User: The target is a bacterial PBP domain-containing protein, possibly just one domain of it: MKAKLLFLSVLFLCIKADMSAQVAVIVNKSVPVGSINKAKLLDIYSISEKKWDNGQKIVVFDLKTEDSAKEKFYRYIGKSNAELKKTWMRVQLTGAGSAPQALYSDDEIVSRVASTPGAIGFVELKNVNGSVRVVAKIE

The starting binder is a nanobody: QVQLVESGGGLVQAGDSLRLSCAASGRTSSIEAMGWFRQAPGKERERVASIKAASGKTDYADSVKGRFTISRDNAKRTLYLQMNTLKPEDTAVYYCAAMTKEDAAYWGQGTQVTVSS

Structure prediction before any mutation:
């Protein structure tokens, strides 16, 4: 009885976490790619890749608020936000690049990506609208 | 292990100058780069200026170019930020930062700079 309740509680927590929102990676309509794989996303968010293939500057947005979409995104690309913040400090201190700009909501990310040539960000899929292009879906 | 302690912040009027200091201690020989960041209320922490340890090459945020100067005194293990022609928008907590060759990151506790009009 107690062991079954414990297993059900653990399973419920795992199911609840897996039922969190799908994440869309979105780009400005000027961005010249149709899709982006995991390795490319890591390079972009590590500031190792700074320009799109057409020479346009990549403008990277992060989410300031902690939520399941942010957690899922960073788990997908294989580096924690804490690890990447250290990388971003290095690129800034060595003059190698700029850190992503952290925004406060999915709506703000959609708006800023829509209005910023070369921009990329991540949001819950349900919050995407026709002003941006989806280049990856996570889950 | 590196420790960073800032000093020199305060309340000043627009147009004034301030010099911030950052005393570094511990394994400072491993430091590859140092810099100053600032964070205004409700805003992201942003890089202000940086300096590479080996080359002495400096870099500045556009908003402070020509007004701020980063420098180091290796003998005193101290990083400086000379801030001239201060503006109210320079109001922020200023943080000293260091990155080591071993990819370790260190921050000071910060020093408040307030520029009144």
């Amino acid at each position: 009885m107690k062991a079954k309740l414990l297993f059900l509680s653990v399973l419920f927590l795992c199911i609840k976490a897996d039922m969190s929102a799908q994440v869309a990676v979105i780009v400005n309509k000027s961005v010249p790619v149709g899709s982006i794989n995991k390795a490319k996303l890591l390079d972009i968010y590590s500031i190792s890749e700074k320009k799109w293939d057409n020479g346009q500057k990549i403008v990277v947005f992060d989410l300031k608020t902690e939520d399941s979409a942010k957690e899922k995104f960073y788990r997908y690309i294989g580096k924690s936000n804490a690890e990447l913040k250290k990388t971003w400090m290095r690129v800034q201190l060595t003059g190698a690049g700029s850190a992503p700009q952290a925004l406060y909501s999915d709506d703000e990310i959609v708006s800023r990506v829509a209005s910023t040539p070369g921009a990329i960000g991540f949001v819950e899929l349900k919050n995407v609208n026709g002003s941006v292009r989806v280049v990856a879906k996570i889950e | 292990q590196v420790q960073l302690v800032e000093s020199g912040g305060g309340l000043v009027q627009a147009g004034d100058s301030l010099r911030l200091s950052c005393a570094a201690s511990g394994r400072t020989s491993s430091i590859e780069a140092m810099g100053w960041f600032r964070q205004a209320p409700g805003k992201e922490r942003e890089r202000v200026a940086s300096i590479k340890a080996a080359s002495g090459k400096t870099d500045y945020a556009d908003s402070v170019k020509g007004r701020f100067t980063i420098s180091r005194d290796n003998a005193k293990r101290t990083l400086y930020l000379q801030m001239n022609t201060l503006k109210p928008e320079d109001t922020a907590v200023y943080y000293c930062a260091a990155m080591t060759k071993e990819d370790a990151a260190y921050w000071g506790q910060g020093t408040q700079v307030t520029v009144s009009s």

Where do they meet?

Advisor: Mainly along a helical stretch of the target, where Met89 and Leu93 offer hydrophobic surface and Lys86 and Arg90 carry positive charge. Numbering runs sequentially along each chain, and all replacements are in the nanobody. Every structure and outcome here is computed from a model of the interface, not measured.

User: What do Met34Gln, Met99Tyr, Thr100Gln and Ala105Ile do together?

Advisor: They are predicted to be harmful. In CDR3, Tyr99 and Ile105 both give up packing on target Met89, and Gln100 lacks the former backbone hydrogen bond to target Arg90. Position 34 still only grazes the target. The nanobody shifts, gaining some packing but losing Glu32's salt bridge to target Arg90 and Ser50's hydrogen bond to the target's Leu93 backbone.

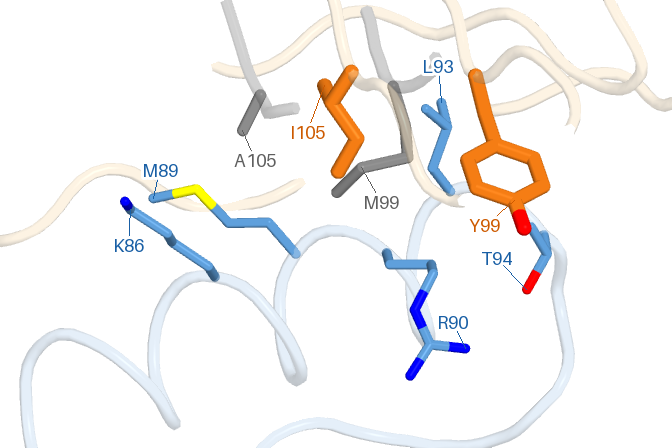
Met99Tyr and Ala105Ile near target Met89, Arg90 and Leu93, with old side chains gray, new ones orange and target residues blue. Dashes in these pictures mark polar contacts in a single prediction; the description keeps to bonds found in a majority of the models.

User: How about Ser50Phe, Ala97Gly and Asp103Ser?

Advisor: The calculation strongly disfavors this mutant and finds no reliable pose. Phenylalanine removes the Ser50 hydroxyl from CDR2, serine cannot form Asp103's salt bridge to target Arg90, and glycine trims a marginal contact. Losing two polar anchors may be the cause.

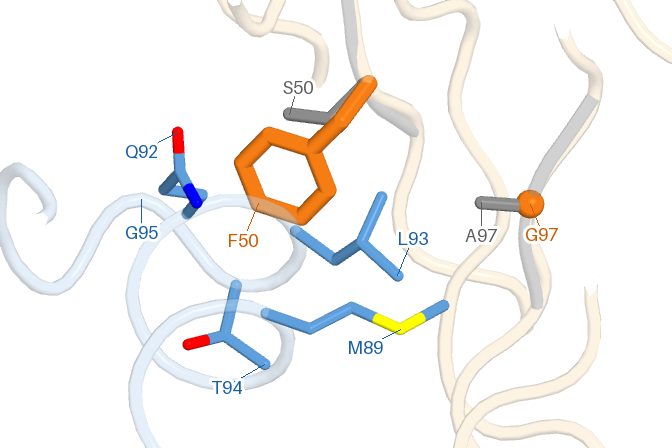
Ser50Phe and Ala97Gly overlaid on the parent's pose, near target Met89 and Leu93.

User: And Ala33Ile with Asp103Asn?

Advisor: This pair is predicted to be helpful and becomes the parent sequence. In CDR1, Ala33 touches target Leu93, while the larger isoleucine also reaches Thr94, which the nanobody's Lys52 leaves. Asn103 holds target Arg90 by a hydrogen bond instead of a salt bridge, and Met99 extends its packing to target Lys86 and Leu93. Fuller hydrophobic coverage plausibly explains the gain.

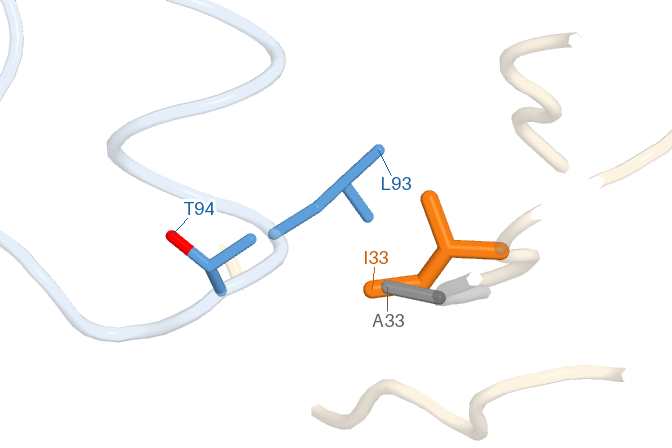
Ala33Ile beside target Leu93 and Thr94.

User: What happens with Glu32Tyr, Ser50Pro and Ala105Lys?

Advisor: They are predicted to be very harmful, leaving no dependable pose. The acid facing target Arg90 and the hydroxyl facing Leu93 both disappear, and a positive charge replaces the methyl group against target Met89.

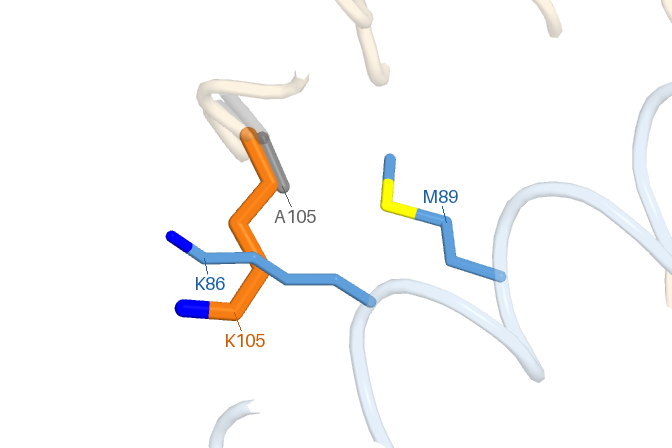
Ala105Lys overlaid on the parent's pose, near target Lys86 and Met89.

User: What about Glu32Asp, Ile33Arg, Ser50Thr and Ala105Leu?

Advisor: This set is heavily disfavored by the calculation, and its placement is uncertain. Aspartate and threonine keep their predecessors' functional groups, but arginine brings charge to the contact with target Leu93, and leucine may crowd target Met89.

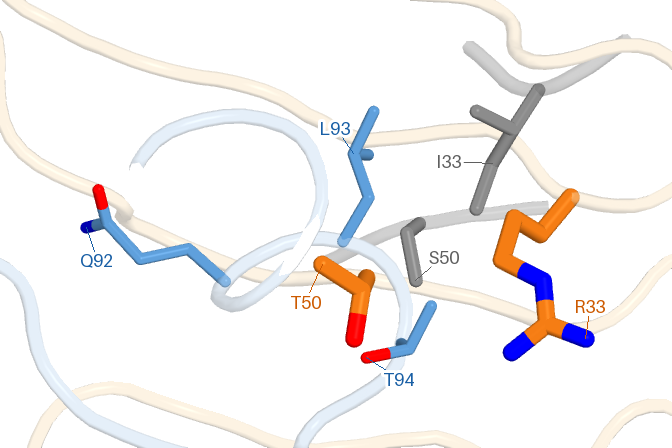
Ile33Arg and Ser50Thr near target Leu93 and Thr94.

User: Suppose we combine Glu32Thr, Ser50Tyr, Met99Leu and Asn103Arg?

Advisor: The predicted harm is large, with no trustworthy pose. Threonine removes a salt bridge to target Arg90, and Arg103 could repel that same residue. Tyrosine enlarges a small hydrogen-bonding side chain, while leucine reshapes Met99's broad contact.

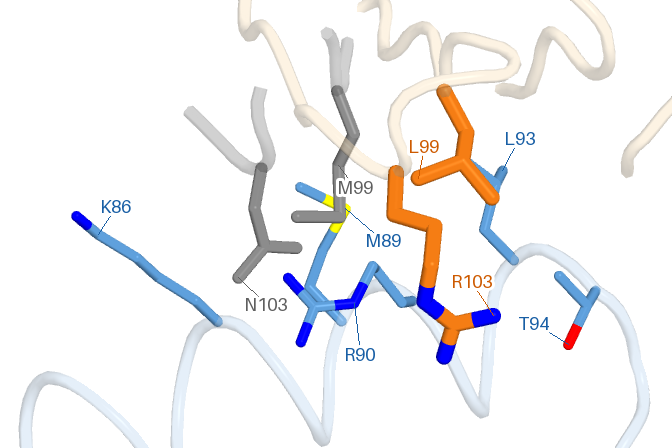
Met99Leu and Asn103Arg near target Lys86, Met89 and Arg90.

User: How do Ala98Ile, Met99Ser and Ala105Met fare?

Advisor: The calculation disfavors them by a wide margin. Met105 spreads over target Met89, Arg90 and Leu93, while Ile98 and Ser99 only brush the surface. Glu32 and Thr100 both lose their bonds to target Arg90, which the added packing apparently cannot offset.

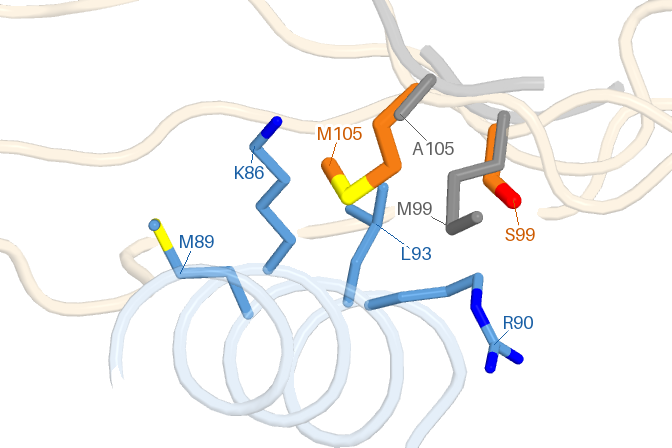
Met99Ser and Ala105Met near target Met89, Arg90 and Leu93, with the parent overlaid on the new pose.

User: And Ala53Leu, Asp59Asn and Met99Ser?

Advisor: These are favored by the calculation and join the parent sequence. In CDR2, position 53 stays off the target and 59 remains marginal. Ser99 trades methionine's broad packing for a hydrogen bond and packing with target Arg90. Phe37 and Ala97 now touch target Met89, Asn103 switches its hydrogen bond to target Thr87, and Arg47 loses one to target Gln92. Met99Ser also appears in the previous mutant, so its accompanying replacements evidently matter.

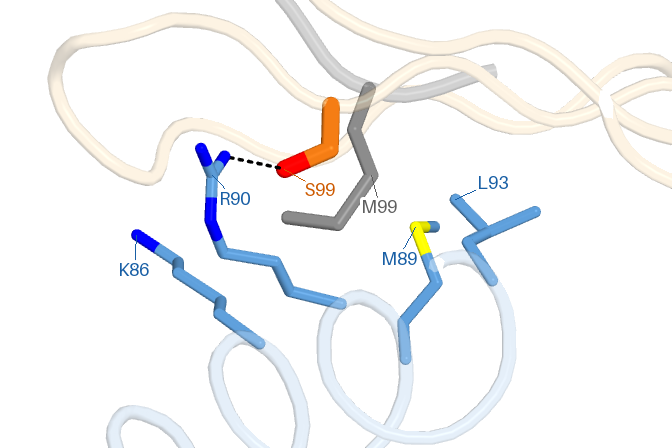
Met99Ser beside target Met89, Arg90 and Leu93.

User: What comes of Glu32Asp, Ala54Ser, Lys101Ile and Ala104Glu?

Advisor: The mutant is predicted to be helpful, so it is the new parent sequence. Glu104 forms a salt bridge with target Lys86 where alanine had no steady contact, and the shorter Asp32 keeps the bridge to target Arg90. Ile101 removes a positive charge and skims that arginine, while Ser54 stays clear. Arg47 regains its hydrogen bond, though Lys52 now lies near the like-charged target Arg90. Better overall charge matching is a likely reason for the gain.

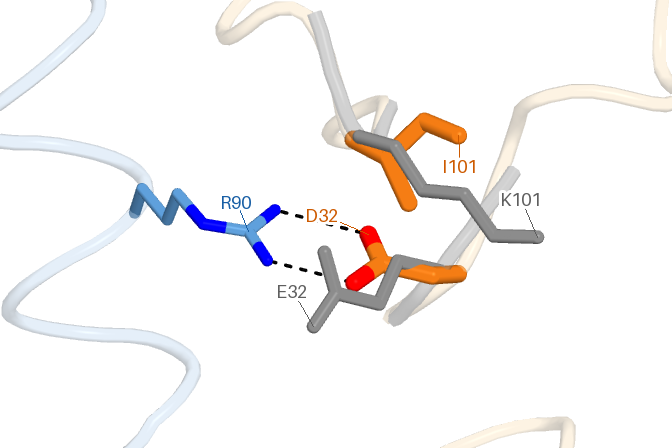
Glu32Asp and Lys101Ile around target Arg90.

User: What about Gly35Ser with Asn103Arg?

Advisor: Strongly disfavored by the calculation, this pair yields no credible pose. Arginine replaces the hydrogen-bond partner of target Thr87 and brings positive charge near target Lys86 and Arg90. Serine may also crowd target Leu93, which Gly35 just grazes.

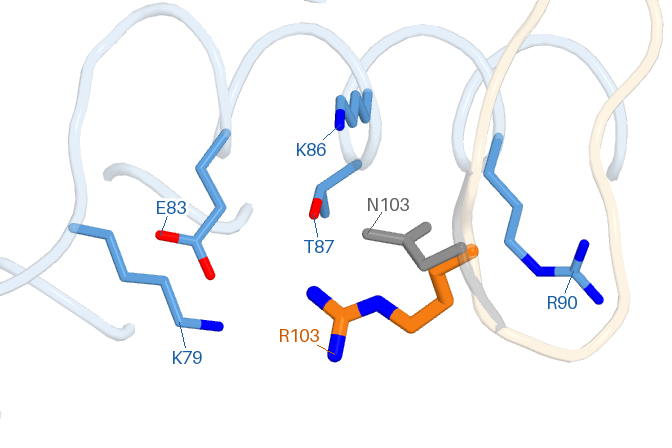
Asn103Arg overlaid on the parent's pose, near target Lys86, Thr87 and Arg90.

User: And Asp32Tyr, Gly35Phe, Ser99Tyr and Asn103Ala?

Advisor: They are predicted to be severely harmful, and the model cannot place the nanobody with confidence. Three small residues become aromatic, removing two side chains that bond to target Arg90, while alanine cannot keep the bond to target Thr87.

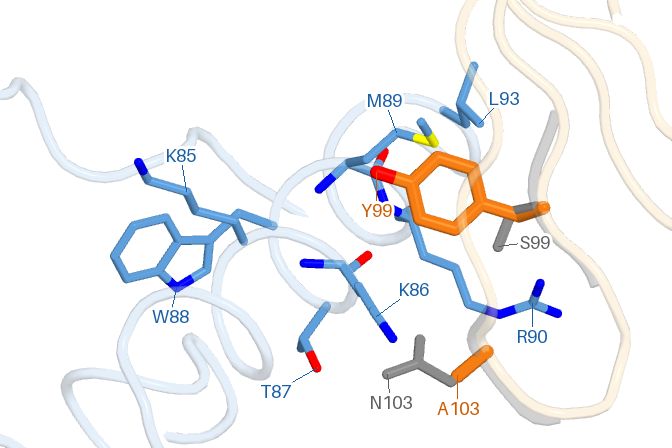
Ser99Tyr and Asn103Ala overlaid on the parent's pose, near target Thr87 and Arg90.

User: How does Ser50Tyr do alongside Thr100Glu?

Advisor: It is a strongly disfavored pairing in the calculation. Glu100 keeps the backbone hydrogen bond to target Arg90, and Lys52 no longer sits close to that arginine. Tyr50 packs on target Leu93 and Thr94 but loses serine's bond to the Leu93 backbone. That makes Ser50Tyr the likelier cause, though it is not isolated.

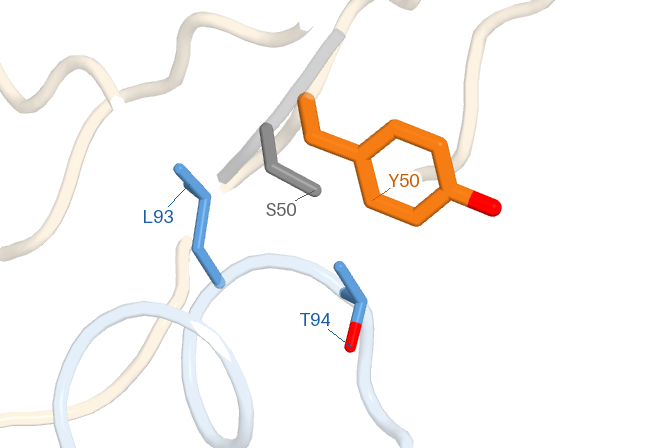
Ser50Tyr against target Leu93 and Thr94.

User: What do Ile33Glu, Ser50Thr and Ala98Phe give?

Advisor: The prediction is very harmful, without a reliable pose. Glutamate puts charge where isoleucine covers target Leu93, threonine adds a methyl beside the bonding hydroxyl, and phenylalanine adds bulk near target Met89.

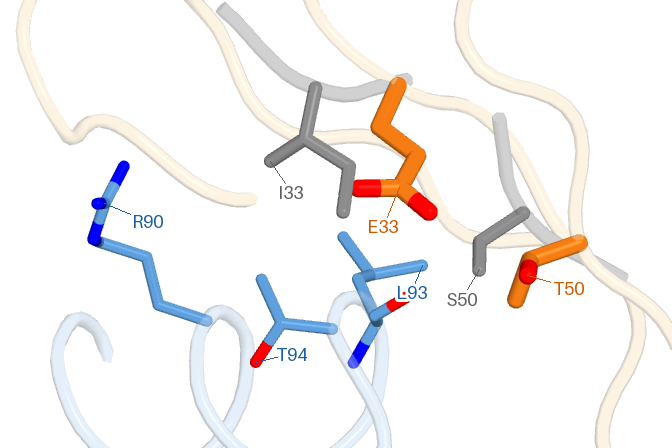
Ile33Glu and Ser50Thr near target Leu93 and Thr94.

User: What about Ser50Asn, Ser99Leu, Thr100Ser and Ile101Gly?

Advisor: The calculation sharply disfavors them and settles on no clear pose. Leucine cannot make Ser99's side-chain bond to target Arg90, and asparagine may not match Ser50's geometry. Serine and glycine could also loosen CDR3 where its backbone meets that arginine.

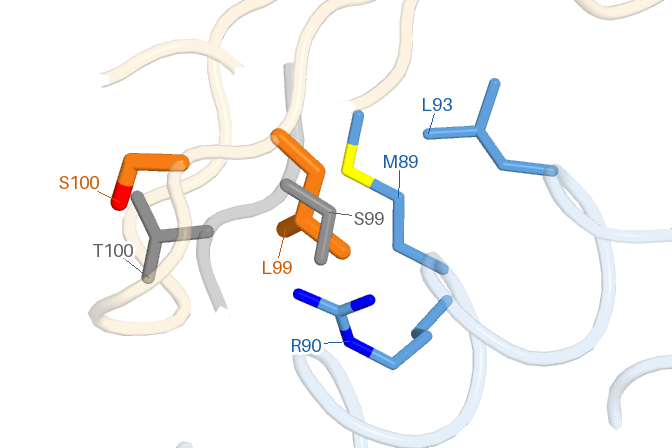
Ser99Leu and Thr100Ser near target Met89, Arg90 and Leu93.

User: And Ser99Thr with Asn103Tyr?

Advisor: These are predicted to be highly harmful. Thr99 packs on target Arg90 and Leu93, and Tyr103 on Arg90, but their predecessors' hydrogen bonds to Arg90 and Thr87 are gone. Ile33 also leaves target Thr94. Packing seems a poor substitute for those bonds.

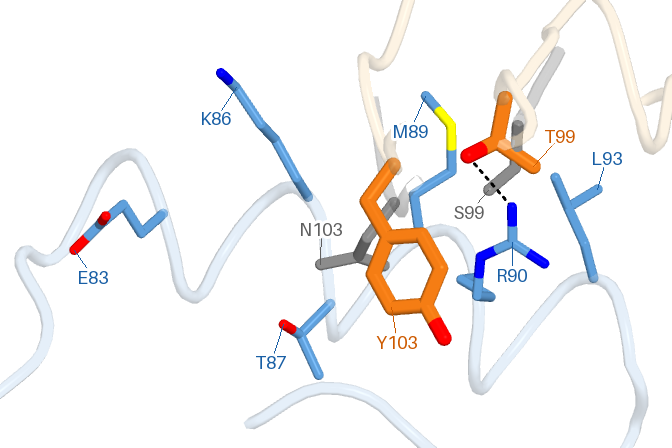
Ser99Thr and Asn103Tyr near target Thr87, Arg90 and Leu93.

User: Which design comes out best?

Advisor: The one carrying Glu32Asp, Ala33Ile, Ala53Leu, Ala54Ser, Asp59Asn, Met99Ser, Lys101Ile, Asp103Asn and Ala104Glu. The calculation favors it greatly over the start and models its interface confidently: QVQLVESGGGLVQAGDSLRLSCAASGRTSSIDIMGWFRQAPGKERERVASIKLSSGKTNYADSVKGRFTISRDNAKRTLYLQMNTLKPEDTAVYYCAASTIENEAYWGQGTQVTVSS

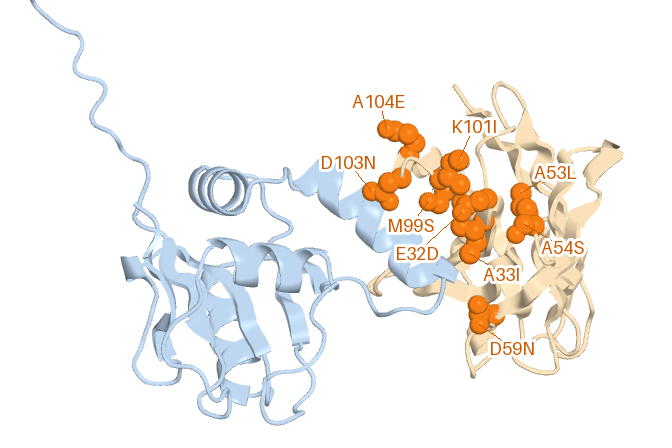
The final complex, with the target pale blue, the nanobody pale orange and side chains that differ from the start as orange spheres.

User: What does this target want from a binder?

Advisor: The predictions favor polar partners for its charged helix: an acid at nanobody position 32, serine at 99 and the backbone at 100 for target Arg90, glutamate at 104 for Lys86, and asparagine at 103 for Thr87. They favor hydrophobic cover of target Met89 and Leu93 by the nanobody's Ile33, Phe37, Ala97, Ala105 and Trp107, with Arg47 and Ser50 bonding to the target backbone at Gln92 and Leu93.

Mutants that replace Ser50, enlarge Gly35 or Ala105, or put charge at 33 or arginine at 103 are all disfavored. Replacements always come in groups, so individual blame is uncertain, but the predictions generally argue against trading hydrogen bonds and salt bridges for bulk.